# Shaping a nanobody against a retrotransposon gag domain

The starting design is a 123-residue nanobody that sits against a largely helical patch of a retrotransposon gag domain-containing protein from the gambiae species complex. All structures and binding outcomes here come from computation, not measurement.

Target sequence: MPNIRFTAPAPTHQQQQQQQSDEEDASFSSSKDGLLTKLYQENQDMKAKIAELEGMIGQAKPFDATHVKALVQPFSGDDLMDIHTWLAKLEDTFRVLKVGKTEQLVAACGLLTGNAEVFRRITTLKDYDDFRTKLVEEFRYNKLTDETIVKELRKHTLKDNNVHRYVLEMIERASGYAIAEIDLVDIIVDGLKDNSRNVVMLYGAKTIQELKVLLPRYKKRRINLASQ

Starting nanobody: QLQLVESGGGLVQPGGSLRLSCEASGFLVSLSNMGWYRQAPGKQRELVAFIDYDGDTDYADSVKGRFTISRDNAKNTVYLQMNSLRPEDTAIYYCAKGRNRLHAGSVDVLLYWGKGTPVTVSS

Here is the predicted structure of the unmutated complex.
Amino acid sequence: MPNIRFTAPAPTHQQQQQQQSDEEDASFSSSKDGLLTKLYQENQDMKAKIAELEGMIGQAKPFDATHVKALVQPFSGDDLMDIHTWLAKLEDTFRVLKVGKTEQLVAACGLLTGNAEVFRRITTLKDYDDFRTKLVEEFRYNKLTDETIVKELRKHTLKDNNVHRYVLEMIERASGYAIAEIDLVDIIVDGLKDNSRNVVMLYGAKTIQELKVLLPRYKKRRINLASQ
Amino acid sequence: QLQLVESGGGLVQPGGSLRLSCEASGFLVSLSNMGWYRQAPGKQRELVAFIDYDGDTDYADSVKGRFTISRDNAKNTVYLQMNSLRPEDTAIYYCAKGRNRLHAGSVDVLLYWGKGTPVTVSS
Repeated sequence: MPNIRFTAPAPTHQQQQQQQSDEEDASFSSSKDGLLTKLYQENQDMKAKIAELEGMIGQAKPFDATHVKALVQPFSGDDLMDIHTWLAKLEDTFRVLKVGKTEQLVAACGLLTGNAEVFRRITTLKDYDDFRTKLVEEFRYNKLTDETIVKELRKHTLKDNNVHRYVLEMIERASGYAIAEIDLVDIIVDGLKDNSRNVVMLYGAKTIQELKVLLPRYKKRRINLASQ
Repeated sequence: QLQLVESGGGLVQPGGSLRLSCEASGFLVSLSNMGWYRQAPGKQRELVAFIDYDGDTDYADSVKGRFTISRDNAKNTVYLQMNSLRPEDTAIYYCAKGRNRLHAGSVDVLLYWGKGTPVTVSS
């Protein structure tokens, strides 16, 4: 029974894998039958793992920072985005895209704009962990209060006819703040600056998802009124 | 959870005054559109006064110059000061979390109402 290194708890056989015995003469004899079963299972598990890893190698793609930029909004350090919320999104994206540690720093720096880009230029960043620590220290106090965030959200209004982009921008700006969803819907609808009866259909929405369901019909009616 | 609690209603003689209060919880009055509405017996609920998030006010023609809507952000409360009361002001008065200022009269789209406070104006 010297191959006690094969441990995967079973149970109790377990197994130990297997794995485990004074396990005396009866335990040793039982361990031989249990060991063979355990070794067979470990062999099957290793075969499955090898096939999984070979599949991952055959599916591996070159790193491309544009995939990260497509999934994570820029961080400016001078707007409404909370640094912790932004880092959580960035790190989730790194996990999903399996971005290597060296590439993480490059991709993260490439997403910095505004004040954060200036901070990057004047700061020595050794790796992503250093990037994370220094960005949090510099920008952790930029989060707006609930009152201030609502005031800032209300300043962003529809400027053209792209209602869908406007709604998505409002959702993005509100990200990381605890705004009741019905209040965010009302803020968004107020920002459409629509003085016609067409906007009334949107007041049936209590959630962002309900608002999105109504938007296609609203957009069609809004365009028709603008052309009269 | 959003709640609105009206108070301050009662019986008053013509020409008298009342101040209604609406205490809100679950949201900030200072950042919201708010309205006072009333429903006389056998009538539909109608807008009386509106205050938007910027503090701009609007009034029904029948109460303009007599009623004043205001708010106290520290108490999270909206007020309706009603002066020179008339028998036709007799109604149940409701506070509501409003929607758009230009559609404040569209009562059927309002989701959050108080239970109302009755006001009776009679001799």

Numbering runs sequentially along each chain, not by an antibody scheme, so any residue numbered above 123 belongs to the target.

The nanobody's CDR3 loop makes most of the contacts. Its K97 and R99 form salt bridges with the target's D186, while L102, H103 and V109 lie along the stretch from N195 to Y203. In CDR1, L31 meets the target's V150 and R154. Y53 in CDR2 also leans on R154, and framework residue L2 touches I182.

## Around the target's R154 and D186

Does Y53V/R99Y/Y112S compromise recognition of the target? Y53 rests on R154, R99 holds both D186 and Y203, and Y112 has no steady partner. Yes, predicted recognition suffers, and the variant finds no reliable placement. Losing the arginine's salt bridge may contribute, but the three substitutions cannot be separated.

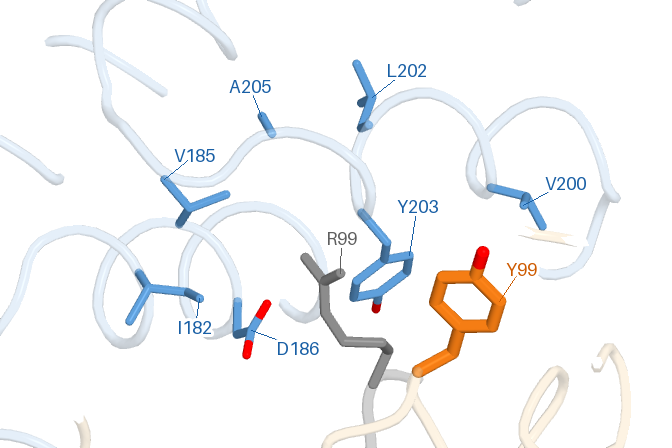
R99Y near the target's D186, V200 and Y203, with the old side chain in gray, the new one in orange and target residues in blue. Throughout, dashed lines are the polar contacts of just the one model drawn; a bond that most other predictions lack is treated as absent in the text.

Is the binder weaker or stronger with Y53S/R99L, which replaces the same partners of R154, D186 and Y203? Neither, by prediction, so the starting design stays. S53 hydrogen-bonds to the target's D190, L99 packs against V200 and Y203, and H103 reaches R197, while L31 loses its backbone bond to R154. New contacts may offset the lost ones, which suggests that R99 is replaceable in this setting.

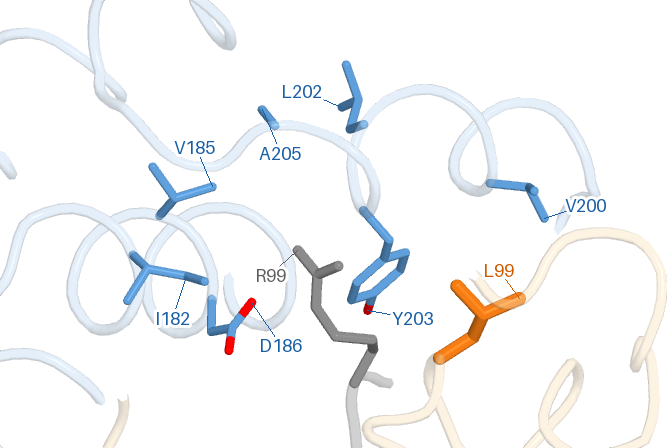
R99L beside the target's D186, V200 and Y203.

Could N33Q/Y53N/L111Q boost affinity? N33 only grazes the target's D190, Y53 lies against R154, and L111 makes no lasting contact. No, predicted binding falls. No dependable pose emerges, so there are no new contacts to explain the decline.

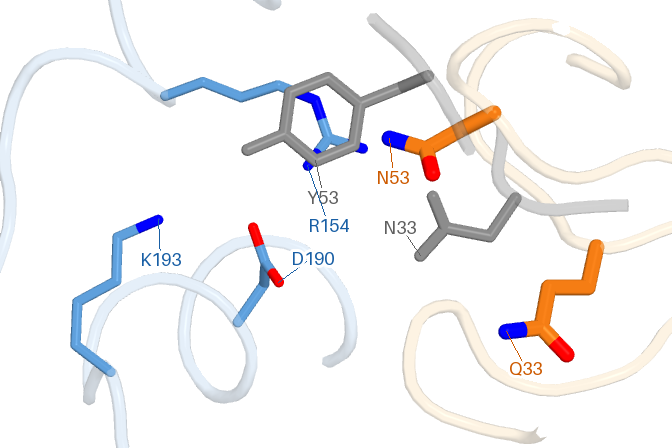
Y53N and N33Q with the target's R154, D190 and K193.

## CDR3 and the stretch from N195 to Y203

Does S106L, which replaces a serine with no steady target contact, compromise recognition? No, predicted recognition improves, and this becomes the best design so far. L106 just brushes the target's R197. This lone substitution earns the credit, although so light a touch hardly explains the gain.

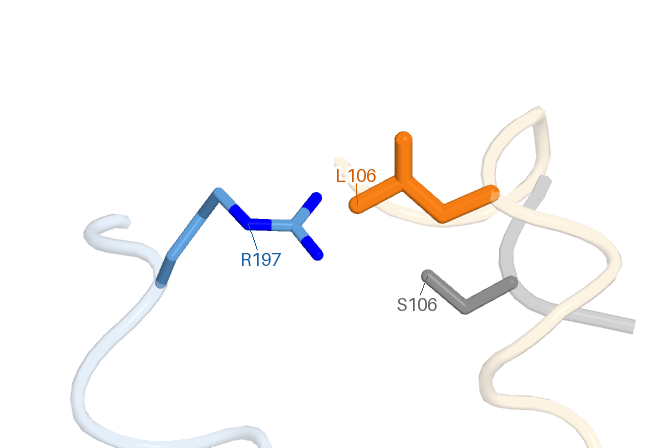
S106L next to the target's R197.

Is binding weaker or stronger once L31I/N100S/H103F is added? L31 contacts V150 and R154, and N100 skims D194, N195 and Y203. H103 now hydrogen-bonds to the backbone of N195 and S196 and to Y203, which it also rests against. Stronger, the prediction says, and all three substitutions carry forward.

F103 nestles among the target's N195, S196, R197, V199, V200 and Y203, and S100 hydrogen-bonds to Y203. I31 keeps the old contacts and adds E147 and D183, while the binder's S30 gains a hydrogen bond to E147. A nonpolar ring plausibly suits the valines and tyrosine here, though the gain belongs to the whole set.

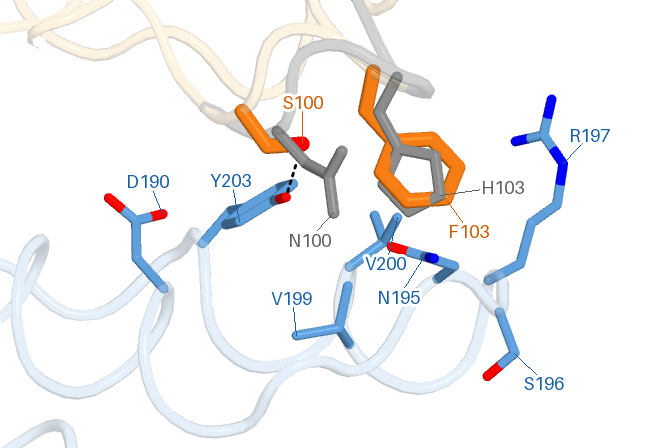
H103F and N100S amid the target's N195, S196, R197, V199, V200 and Y203.

Could G98S/A104P strengthen the interaction? G98 lightly touches the target's D186, and A104 has no regular partner. Yes, modelled binding improves, and both substitutions stay.

Neither new residue holds the target steadily, but the pose shifts. R99 gains packing against I182 and D186 and a hydrogen bond to the backbone of A205. Meanwhile, L2 leaves I182, I31 leaves D183, and K97 loses its bridge to D186. Removing glycine and adding proline both restrict a backbone, so the benefit may come from the shape of the loop.

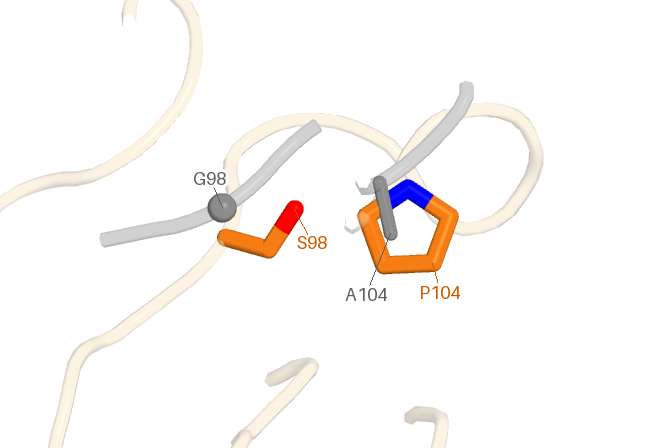
G98S and A104P, with no target residue close enough to draw.

## CDR1 and CDR3 across the site

Does I31V/V109L/L111E compromise recognition? I31 contacts E147, V150 and R154, V109 sits on Y203, and L111 now lies against I182. No, recognition is predicted to improve, making this the best design so far.

V31 retains those contacts and adds the target's K151, and the binder's L28 reaches E147. L109 stays on Y203. E111 still packs against I182, although its charge sits near the acidic D183 and D186. A closer CDR1 fit may account for the gain, but no substitution is isolated.

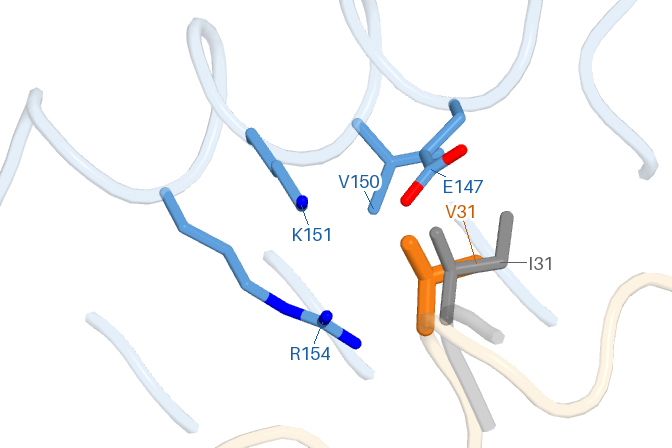
I31V against the target's E147, V150, K151 and R154.

Is the binder weaker or stronger with R99K/F103L/L106I? R99 engages I182, D186, Y203 and A205, F103 rests on R197 and V200, and L106 grazes that same pair. Far weaker in the prediction, with no trustworthy pose. Lysine keeps the charge but cannot reproduce arginine's spread of hydrogen bonds, and leucine lacks phenylalanine's flat face. Either difference could matter.

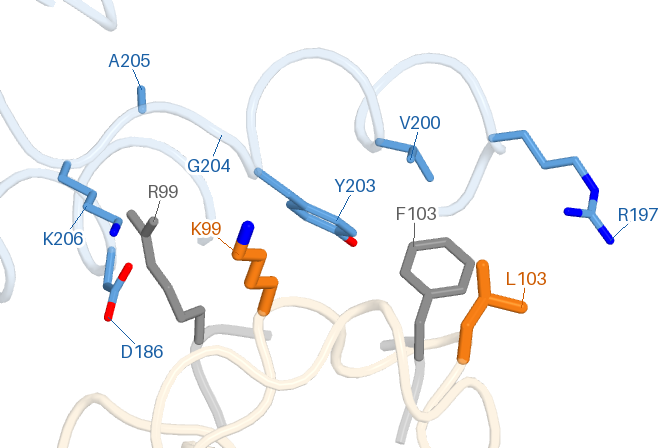
R99K and F103L with the target's D186, R197, V200, Y203 and A205.

Could L28N/R99V/F103W boost affinity? L28 touches E147, R99 links D186 to the backbone of Y203 and A205, and F103 covers R197 and V200. No, binding is expected to drop.

The nanobody adopts a different pose, in which N28 hydrogen-bonds to the target's D183. W103 bonds to the backbone of N195 and packs against S196, R197 and V200, but V99 holds nothing steadily. The new contacts apparently do not repay what is lost.

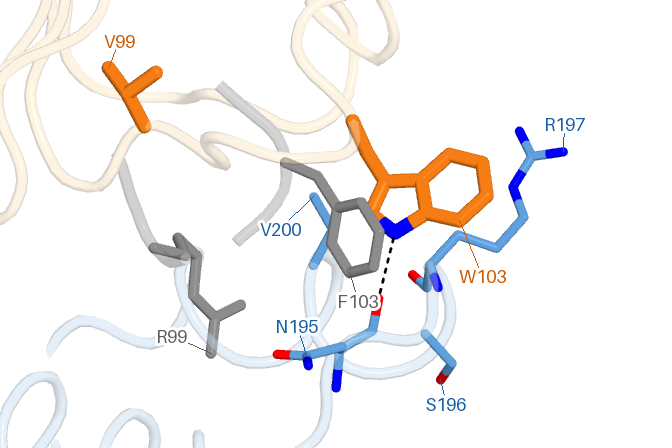
F103W and R99V, with the old binder laid onto the new pose, near the target's N195, S196, R197 and V200.

## Along the target's N195, V200 and Y203

Does L106A/L109P compromise recognition? L106 skims R197 and V200, and L109 packs against Y203. Yes, computed recognition declines. The pose shifts, leaving A106 just within reach of R197 and P109 without a steady contact. The binder's V107 takes over at Y203, while E111 moves away from I182 and the nearby aspartates. Proline may bend this part of the loop unfavorably.

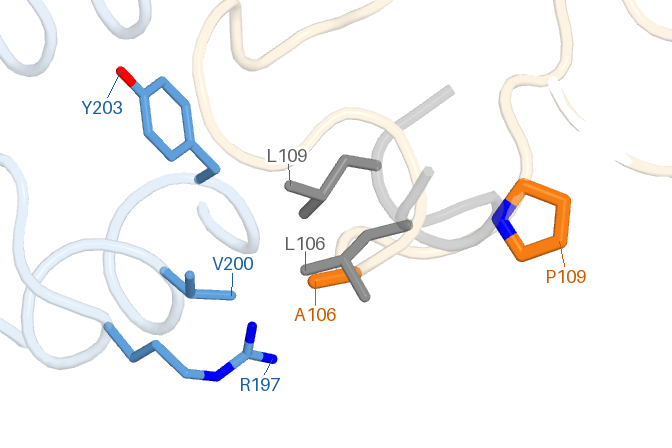
L106A and L109P beside the target's R197, V200 and Y203.

Is binding weaker or stronger with S30R/L102V/F103V? S30 hydrogen-bonds to E147, L102 rests on N195, and F103 lies over R197 and V200. Much weaker, according to the prediction.

R30 forms a salt bridge with E147, V102 touches N195 and V199, and Y53 gains D190. However, V103 keeps only V200, and V31 loses E147. Shrinking the side chain at 103 is a plausible cost, and the new salt bridge does not rescue the set.

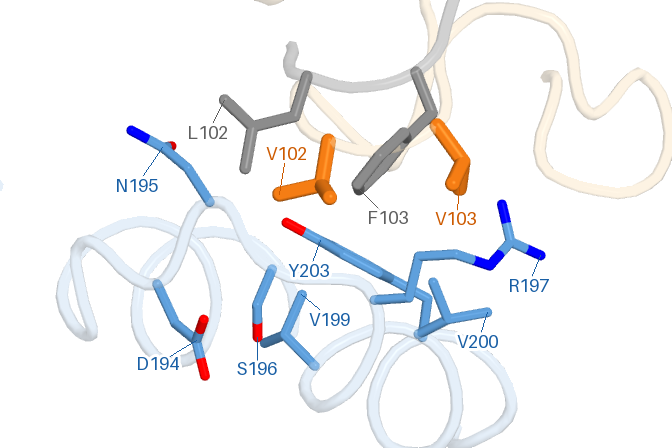
L102V and F103V among the target's N195, R197, V199 and V200.

Could L102Y/E111Q tighten binding? L102 touches N195, and E111 sits on I182, close to the like charges of D183 and D186. No, it is predicted to weaken it.

Y102 spreads across the target's D190, K193 and N195. The binder's N33 and Y53 also gain contacts with D190, and S100 bonds to Y203. Yet Q111 only brushes I182 and the aspartates, and F103 loses R197. That lost packing may outweigh both the added contacts and the relief from repulsion.

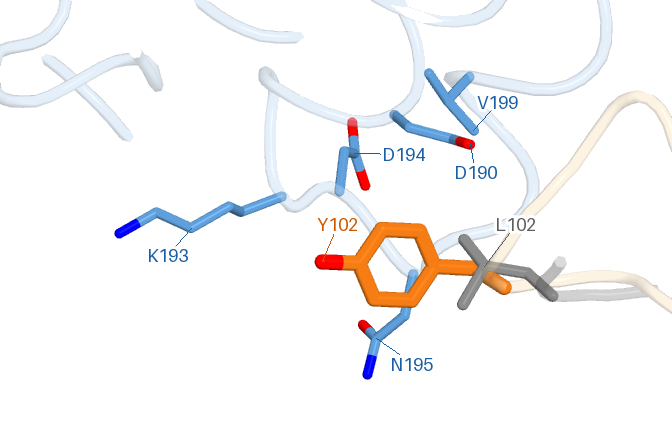
L102Y near the target's D190, K193 and N195.

## The helices bearing E147 and D186

Does L28I/K97E/R99Y compromise recognition? L28 lies against E147, K97 now pairs with D183, and R99 bridges to D186 while holding I182, Y203 and A205. Yes, predicted recognition falls sharply, and no reliable pose is found. Removing two positive charges and adding a negative one probably suits this acidic patch poorly.

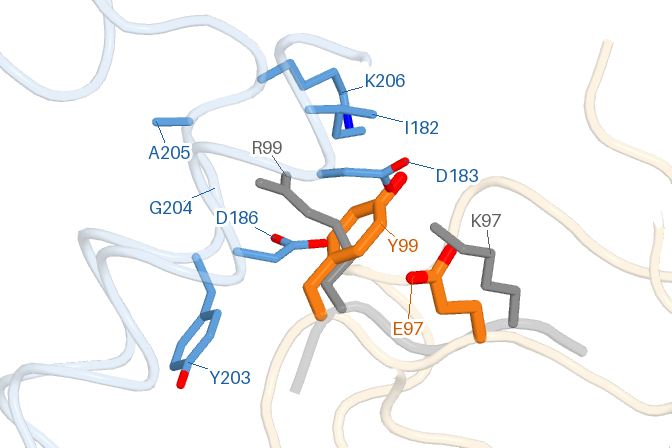
R99Y and K97E with the target's I182, D183, D186 and Y203.

Is the binder weaker or stronger with V31E/R99Y/F103W? V31 packs against E147, V150 and K151, R99 spans D186 and Y203, and F103 meets R197 and V200. Far weaker, as modelled, again without a dependable placement. Glutamate could be repelled by the target's E147, and tyrosine cannot keep the D186 salt bridge, but the cause remains uncertain.

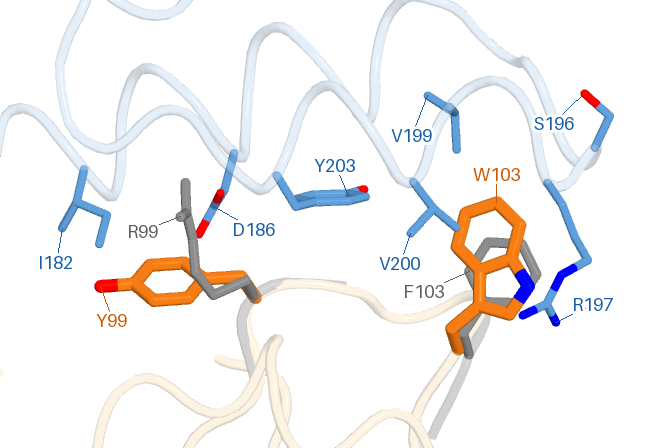
R99Y and F103W, with the variant laid onto the earlier design's pose, near the target's D186, R197, V200 and Y203.

Could V31Y/S100Y/L102Q boost affinity? V31 fits against the helix from E147 to R154, S100 touches Y203, and L102 rests on N195. No, predicted binding drops steeply, and no convincing pose forms. Two bulky rings in place of small side chains may crowd the interface.

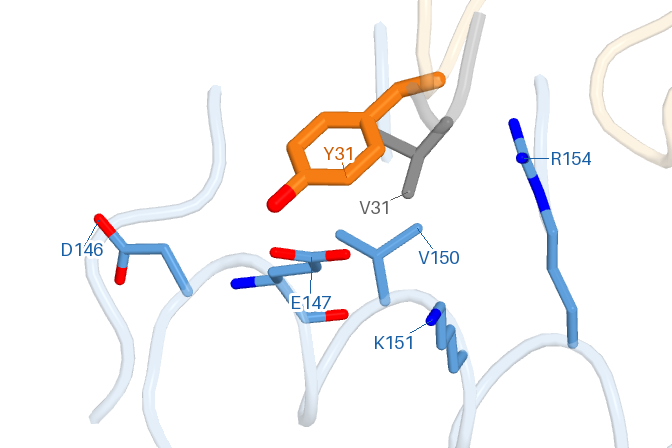
V31Y beside the target's E147, V150, K151 and R154.

## The whole interface

The best design overall comes from the I31V/V109L/L111E trial and differs from the start by L31V/G98S/N100S/H103F/A104P/S106L/V109L/L111E. Its interface is modelled with confidence, and its predicted binding is far better than the starting design's.

Final nanobody: QLQLVESGGGLVQPGGSLRLSCEASGFLVSVSNMGWYRQAPGKQRELVAFIDYDGDTDYADSVKGRFTISRDNAKNTVYLQMNSLRPEDTAIYYCAKSRSRLFPGLVDLLEYWGKGTPVTVSS

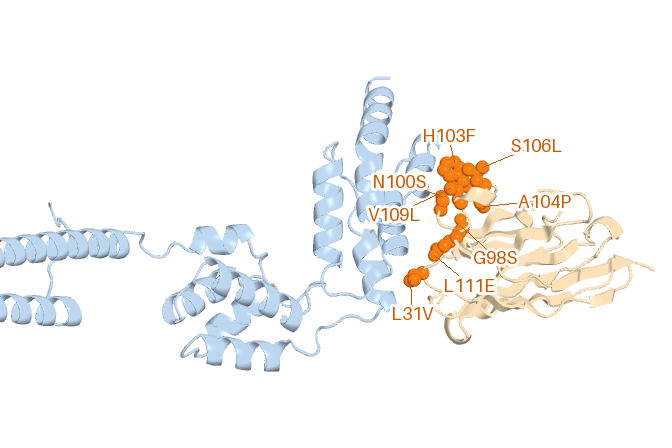
The final complex, with the target in pale blue, the binder in pale orange and side chains that differ from the start as orange spheres.

The predictions favor positive charge facing the target's D183 and D186, supplied by the binder's K97 and R99. The arginine also bonds to the backbone of Y203 and A205, although leucine is tolerated at 99 alongside Y53S in the starting design. Over the target's N195 to Y203, they favor nonpolar side chains: phenylalanine at binder position 103 and leucines at 102, 106 and 109. Against the helix from E147 to R154, they favor a compact hydrophobic residue at 31, with S30 hydrogen-bonding beside it. S98 and P104 may support these contacts by shaping CDR3.

The predictions discourage glutamate at binder positions 31 or 97, tyrosine at 31, 99, 100 or 102, proline at 109, and leucine, valine or tryptophan in place of F103. Each of those substitutions comes with others, so these warnings apply most firmly to the combinations tried.